Designing a minibinder against a PilZ domain-containing protein

The target is a PilZ domain-containing protein from Gammaproteobacteria, or one domain of it: MNDFSEKRSFYRMAVNGPVKFRVNGDSAVSTGSVLNLSSSGLLIASEQEVPVNSSMTVQITPTQAITPPLTAQVEVVRNEPDSSVGNRIACRIIKLLADDEAGPGFP

Its binding site combines largely hydrophobic strands with neighboring loops. The starting design is a helical minibinder of 77 residues: SMEEALAEIMEIIKDDIELYVGFRIFLYKVEPGEDPKEQLKKFKEYVKKRVKDKKKARLVYALLLRFVAELERRRKQ

In silico complex, binder last:
Amino acid sequence: MNDFSEKRSFYRMAVNGPVKFRVNGDSAVSTGSVLNLSSSGLLIASEQEVPVNSSMTVQITPTQAITPPLTAQVEVVRNEPDSSVGNRIACRIIKLLADDEAGPGFP
Amino acid sequence: SMEEALAEIMEIIKDDIELYVGFRIFLYKVEPGEDPKEQLKKFKEYVKKRVKDKKKARLVYALLLRFVAELERRRKQ
Repeated sequence: MNDFSEKRSFYRMAVNGPVKFRVNGDSAVSTGSVLNLSSSGLLIASEQEVPVNSSMTVQITPTQAITPPLTAQVEVVRNEPDSSVGNRIACRIIKLLADDEAGPGFP
Repeated sequence: SMEEALAEIMEIIKDDIELYVGFRIFLYKVEPGEDPKEQLKKFKEYVKKRVKDKKKARLVYALLLRFVAELERRRKQ
């Protein structure tokens, strides 16, 4: 057990699962994968580049039977190209939403 | 039941981002088969550091014990 786990690394973990997101103001729903979830935010992998400071509605629908969907309003704080996953999009969670607050096309 | 415990937890945590994230990480690790008792210890440490509302945290922990008991029961065939 590699217990490097202080605050940052202990409760940040890879969460591989599909995510749908829509940049506010757009009509299109984009898809990607969740790479990481922590108290500070959400890291998304997607072929879609999203500018810093974009507001988005995101919904994570887990593949596991017990885990409920997570719907949230987020703000993009970083978008970094990555040759293996397209873009790594770091988001700050602004607020949690009910599933029906995500809007058309969600899930 | 497990569904009832989940619903109670979700209602308690719906406005607390720190607690919500902690619970989601717990579920994500436990459902595929990591040891629930180890994950409860990690959840308790996280909550101790991050969640200010100690009464809410204690309620969630009590419900998680019930949730884990039901999950383990269901994993038997």

Binder helix 2 supplies most of the starting interface, meeting target strand residues L37, L70, I93 and L96 and the loops around M13, S39 and T67. Every structure and effect on binding here is computed, with nothing measured. Each mutant carries substitutions in the incumbent, the best binder so far.

1. What does Y to A at position 20 do to target engagement? Much stronger engagement is predicted, and the mutant becomes the incumbent. On helix 2, tyrosine lies against target L70 and L96, whereas alanine touches only L96. Since less contact does better, the ring may crowd these strands and keep the helix from settling.

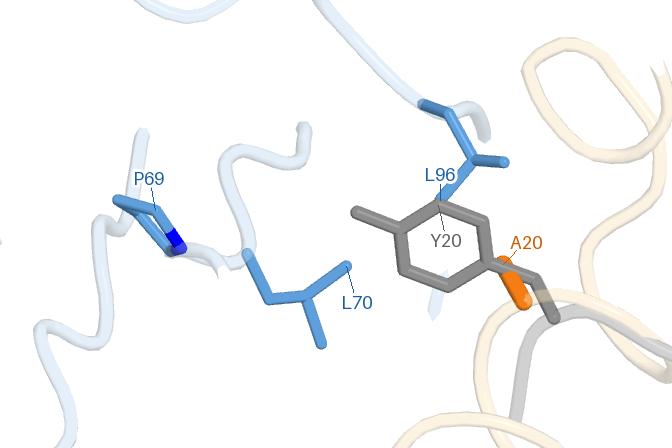
Y to A at position 20 beside target P69, L70 and L96, with the old side chain gray, the new one orange and target residues blue. Throughout, dashed lines are the polar contacts of just the one model drawn; the discussion ignores those that don't recur across predictions.

2. Is a mutant with R to W at position 24 and I to F at position 25 a stronger binder, a weaker one or unchanged? Weaker, by prediction, so the incumbent stays. Tryptophan keeps arginine's contacts with target T67 and L70, adds V15, L37, I60 and P62, and hydrogen-bonds to the backbone of P68 instead of P69. Phenylalanine adds target Y11 and L37 to isoleucine's M13. These richer contacts do not explain the loss, though adjacent rings might be too bulky.

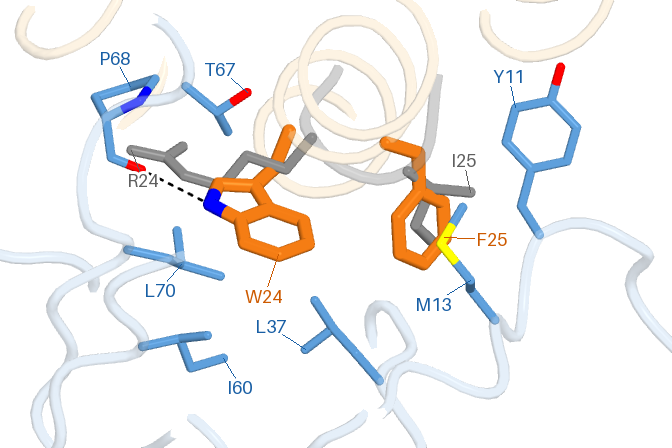
R to W at position 24 and I to F at position 25, near target Y11, M13, L37 and L70.

3. Would M to D at position 2 with E to F at position 18 outcompete the incumbent? No, it is expected to lose. On helix 1, aspartate gives up methionine's faint contact with target I66. On helix 2, phenylalanine rests on target S39, which glutamate only grazes. A small polar serine may offer a ring little, but either substitution could be responsible.

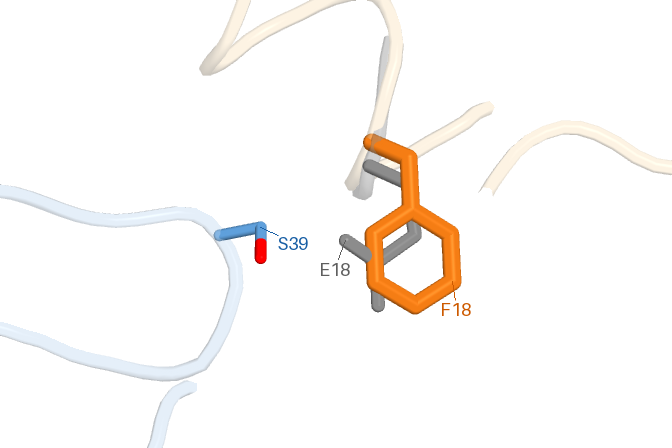
E to F at position 18 beside target S39.

4. Would I to V at position 13, E to K at position 18, R to W at position 24 and E to A at position 45 be a gain or a loss? A predicted gain, and all four carry forward. Tryptophan again reaches beyond arginine to target V15, L37, I60 and P62 and bonds to the P68 backbone, suiting a greasy pocket with a polar edge. Lysine makes fuller contact with target S39, valine loses a marginal touch on L96, and binder position 45 stays out of contact. Tryptophan plausibly works better beside binder I25 than F25, although its contribution is not isolated.

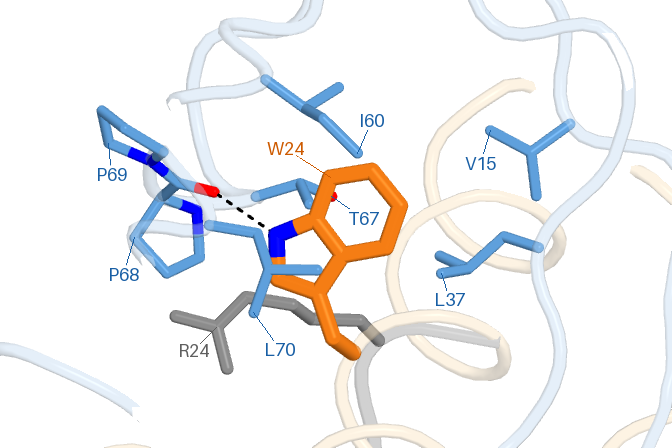
R to W at position 24 among target V15, L37, I60, P68 and L70.

5. How is binding affected by F to L at position 26, Y to R at position 28, E to S at position 31 and K to I at position 42? Very negatively, as modelled. Binder E31 hydrogen-bonds to target Q64, T67 and the backbone from A65 to T67, while serine merely touches Q64. Arginine trades tyrosine's contacts with target V15, P62 and Q64 for M13 and T67. Binder positions 26 and 42 stop brushing target Y11, and isoleucine meets F10. The lost grip on the loop is the likeliest cause.

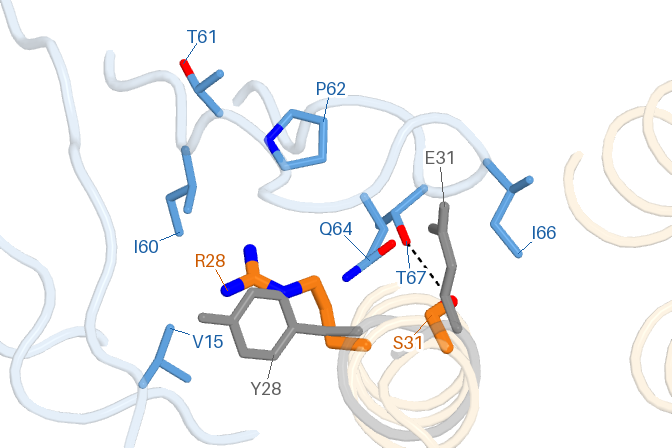
Y to R at position 28 and E to S at position 31, with target V15, P62, Q64 and T67.

6. Does V to T at position 21 cost affinity? Yes, predicted affinity falls. Valine, on helix 2, sits against target L37, S39 and L96, but threonine only skims L37, S38, S39 and I93. Binder W24 also loses target L37 and I60. The two side chains are similar in size, suggesting that a hydroxyl suits this mostly hydrophobic patch poorly.

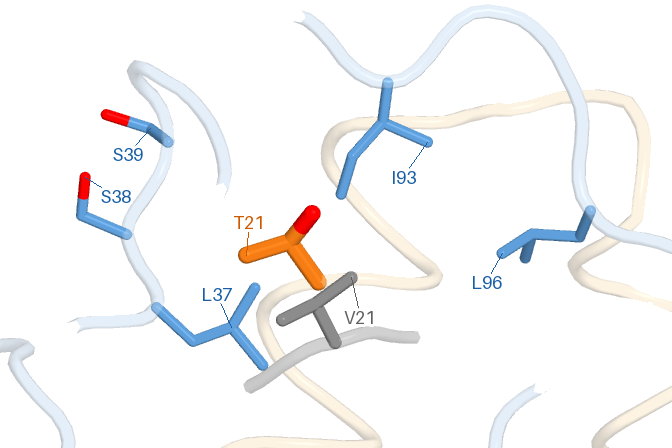
V to T at position 21 near target L37, S39, I93 and L96.

7. What follows for engagement from K to S at position 18 and I to W at position 25? It is predicted to weaken. Serine scarcely reaches target S39, lysine's partner. Isoleucine contacts target Y11, M13, L37 and S38, of which tryptophan keeps only M13. Binder Y28 also loses packing against target P62 and Q64, so the large ring may disturb the fit further along the helix.

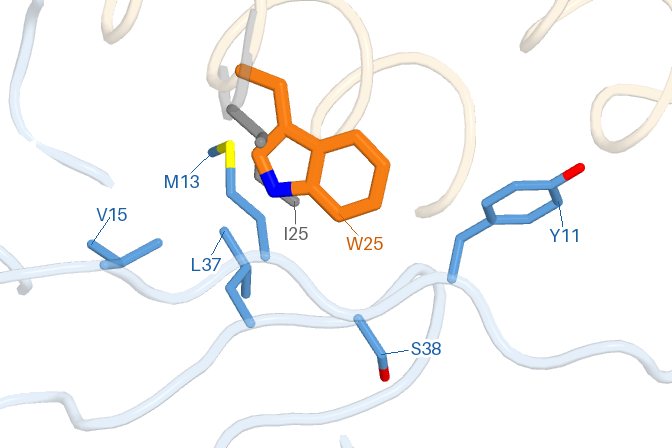
I to W at position 25 near target Y11, M13, L37 and S38.

8. Where do I to T at position 17 and G to M at position 22 place the binder: stronger, weaker or unchanged? Stronger, by prediction, giving a new incumbent. Threonine keeps isoleucine's contact with target K95 but loses I93. Glycine grazes target Y11, whereas methionine lies against S39. Methionine may fill empty space and steady helix 2, since it favors helices more than glycine does, but the credit belongs to the pair.

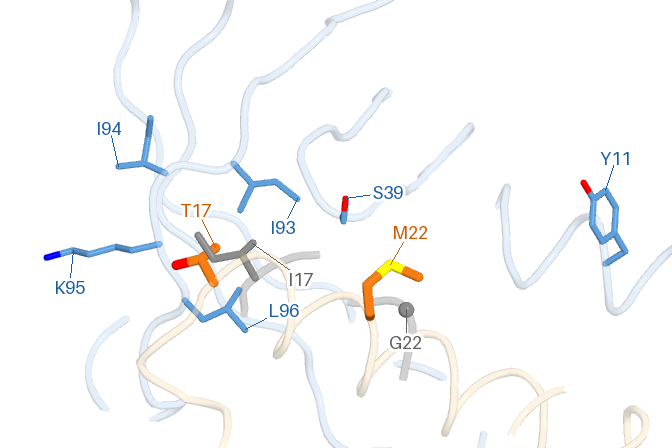
I to T at position 17 and G to M at position 22, with target Y11, S39, I93 and K95.

9. Would K to E at position 18, L to V at position 27, E to D at position 31 and P to S at position 32 outcompete the incumbent? Plausibly not; they are modelled as evenly matched, and the incumbent stays. Glutamate adds target S40 to S39, and valine keeps touching T67 without leucine's backbone hydrogen bond. Aspartate retains the loop bonds except that to target Q64, which the new serine in the adjoining binder loop now bonds. Gains and losses may cancel.

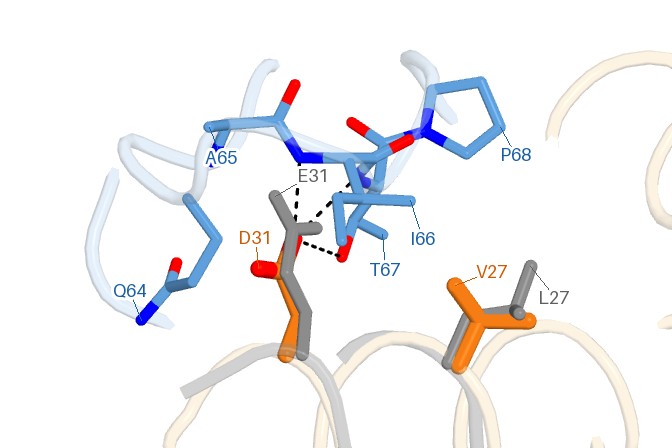
E to D at position 31 and L to V at position 27, along target Q64 to P68.

10. Would M to G at position 22 with E to D at position 31 be a gain or a loss? A computed loss. Glycine gives up target S39 for a light touch on Y11. The shorter aspartate keeps bonds to target I66 and T67 but drops those to Q64 and A65. Both substitutions thin the interface, and either may matter.

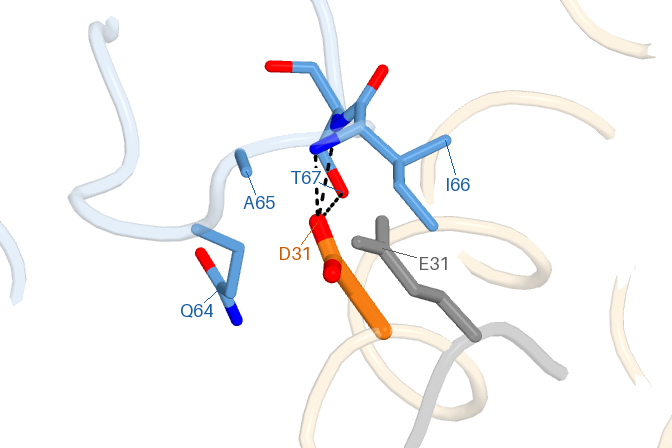
E to D at position 31 beside target Q64, A65, I66 and T67.

11. How does binding respond to L to F at position 27 and Y to F at position 28? Negatively, according to the prediction. Binder F27 keeps the backbone bond to target T67 but loses leucine's packing there. Binder F28 holds target P62 and Q64 and adds M13, while binder E31 loses its bond to Q64. A poorer fit against this loop is a possible cause.

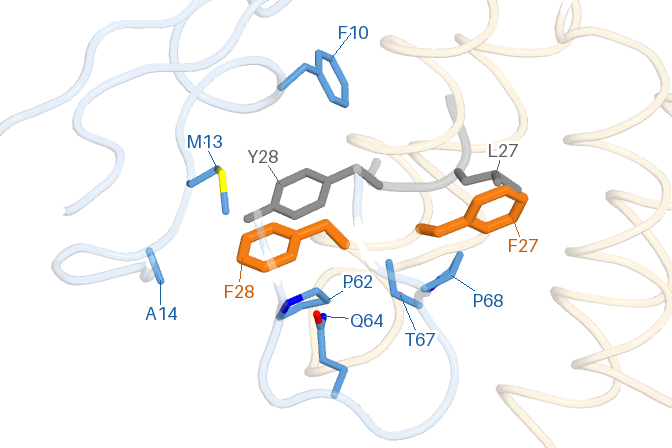
Y to F at position 28 and L to F at position 27, near target M13, P62, Q64 and T67.

12. Is affinity lost with K to E at position 18, A to S at position 20, L to Q at position 27 and E to D at position 31? Yes, a loss is expected. Glutamate gains a hydrogen bond to target S39, serine meets L96 more fully, and glutamine adds P68 but loses the backbone bond to T67. Aspartate here makes no lasting target contact, and losing the whole network of binder E31 probably outweighs the additions.

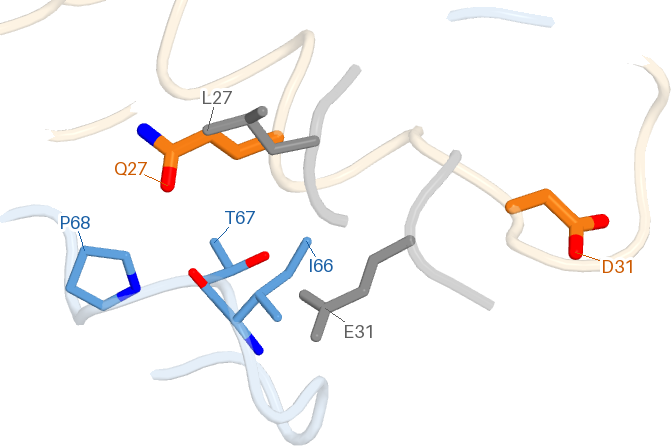
E to D at position 31 and L to Q at position 27 near target I66, T67 and P68, with the old binder overlaid on the new pose.

13. What is the consequence for engagement of I to M at position 25 and L to V at position 27? Stronger engagement is predicted, and both join the incumbent. Methionine keeps isoleucine's contacts with target L37 and S38 and adds M13, which binder W24 now reaches too. Valine stays against target T67 without the backbone bond. A flexible chain may follow this surface better than a branched or aromatic one at position 25, though valine may also contribute.

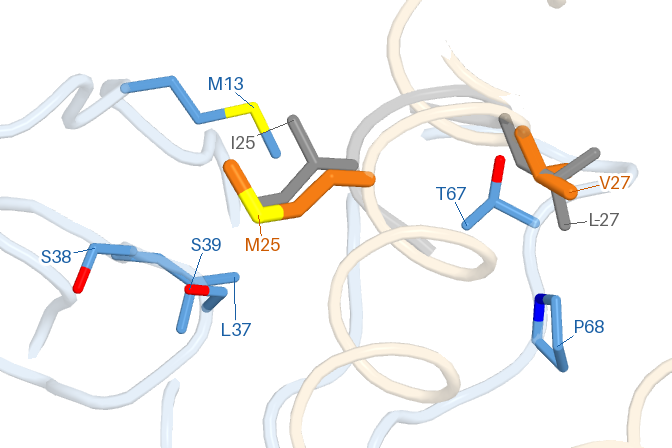
I to M at position 25 and L to V at position 27, with target M13, L37, S38 and T67.

14. Do K to F at position 29 and E to Q at position 31 give a stronger, weaker or unchanged binder? A weaker one, as computed. Phenylalanine adds target Y11 and V15 to lysine's M13, while binder M25 loses M13. Glutamine still bonds to target Q64 and T67 but loses the backbone bonds from A65 to T67. A carboxylate probably suits backbone NH groups better, as both its oxygens accept hydrogen bonds.

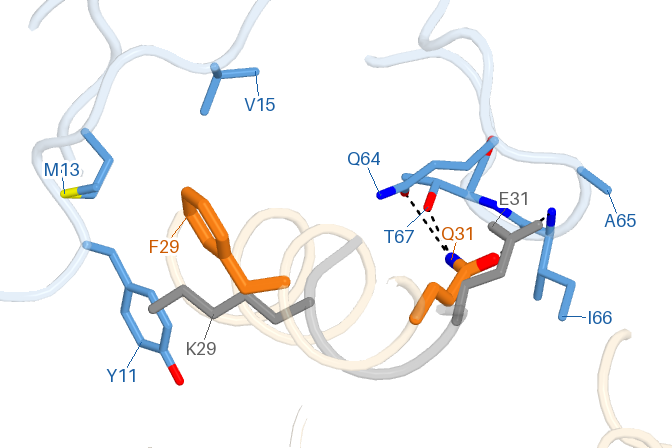
E to Q at position 31 and K to F at position 29, near target Y11, M13 and Q64 to T67.

15. Would L to Y at position 6 with Y to F at position 28 outcompete the incumbent? No, it is predicted to lose. Either side chain at position 6, on helix 1, touches target P68. Phenylalanine preserves the packing of binder Y28 but lacks its hydrogen bonds to the target N16 backbone and Q64, and binder E31 also loses its bond to Q64. The tyrosine hydroxyl may help position the ring, though its removal is not tested alone.

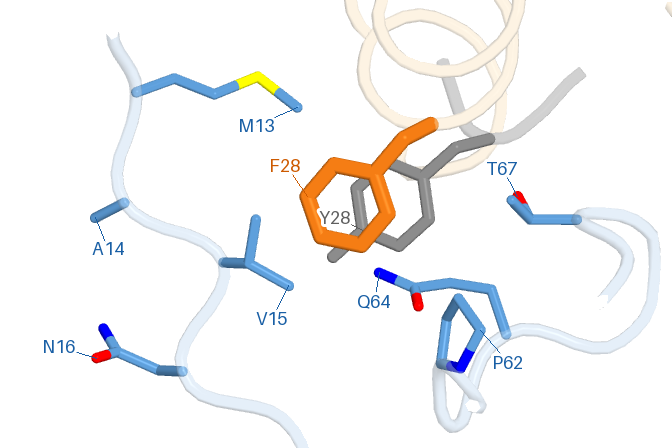
Y to F at position 28 among target M13, V15, N16, P62 and Q64.

16. Would Y to K at position 46 be a gain or a loss? A predicted gain, and lysine is kept. In the incumbent, this helix 3 tyrosine has no stable target contact, and lysine only brushes target F10. Elsewhere, binder M10 gains target L96 and binder L6 leaves target P68. These small shifts do not clearly explain the improvement.

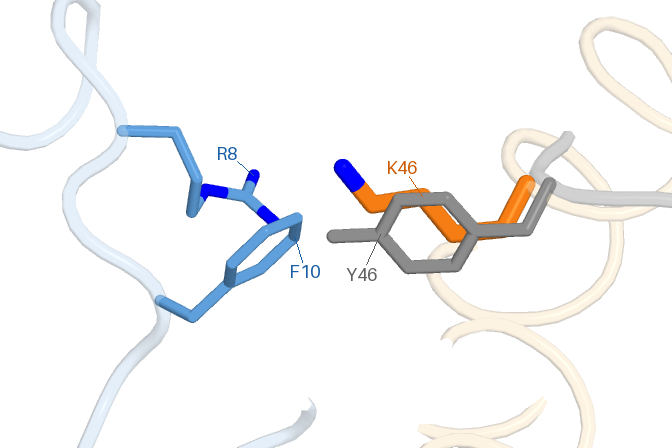
Y to K at position 46 near target R8 and F10.

Mutant 16 is the best design overall, predicted to bind far better than the start, with a confidently modelled interface: SMEEALAEIMEIVKDDTKLAVMFWMFVYKVEPGEDPKEQLKKFKAKVKKRVKDKKKARLVYALLLRFVAELERRRKQ

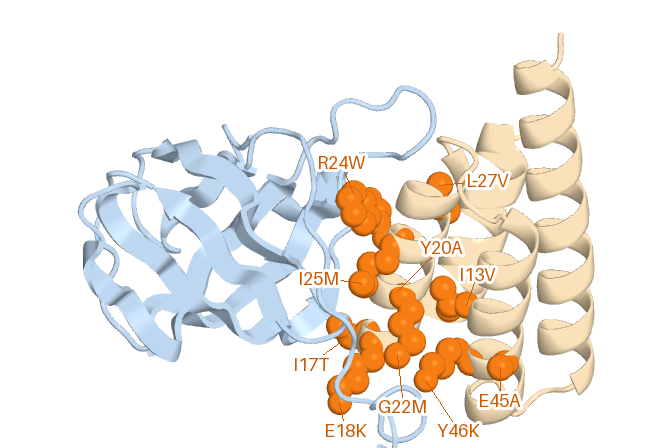
The final complex, with the target pale blue, the binder pale orange and side chains that differ from the start as orange spheres.

The predictions favor an interface carried by binder helix 2, with a hydrophobic center and a polar anchor. The clearest evidence, from single substitutions, supports small alanine at position 20 against target L96, nonpolar valine at 21, and lysine over tyrosine at peripheral position 46. Combined substitutions suggest tryptophan at 24 for the pocket around target V15, L37 and L70, flexible methionines at 22 and 25, threonine at 17 and compact valine at 27. They also favor tyrosine at 28 for its packing and hydrogen bonding, and glutamate at 31 to hold the target loop from Q64 to T67.

The predictions argue against a large ring at binder position 20 or 25, a hydroxyl at 21, replacing tyrosine at 28, and shortening or neutralizing glutamate at 31, although aspartate there is tolerated in one combination. Extra contacts alone do not ensure better predicted binding.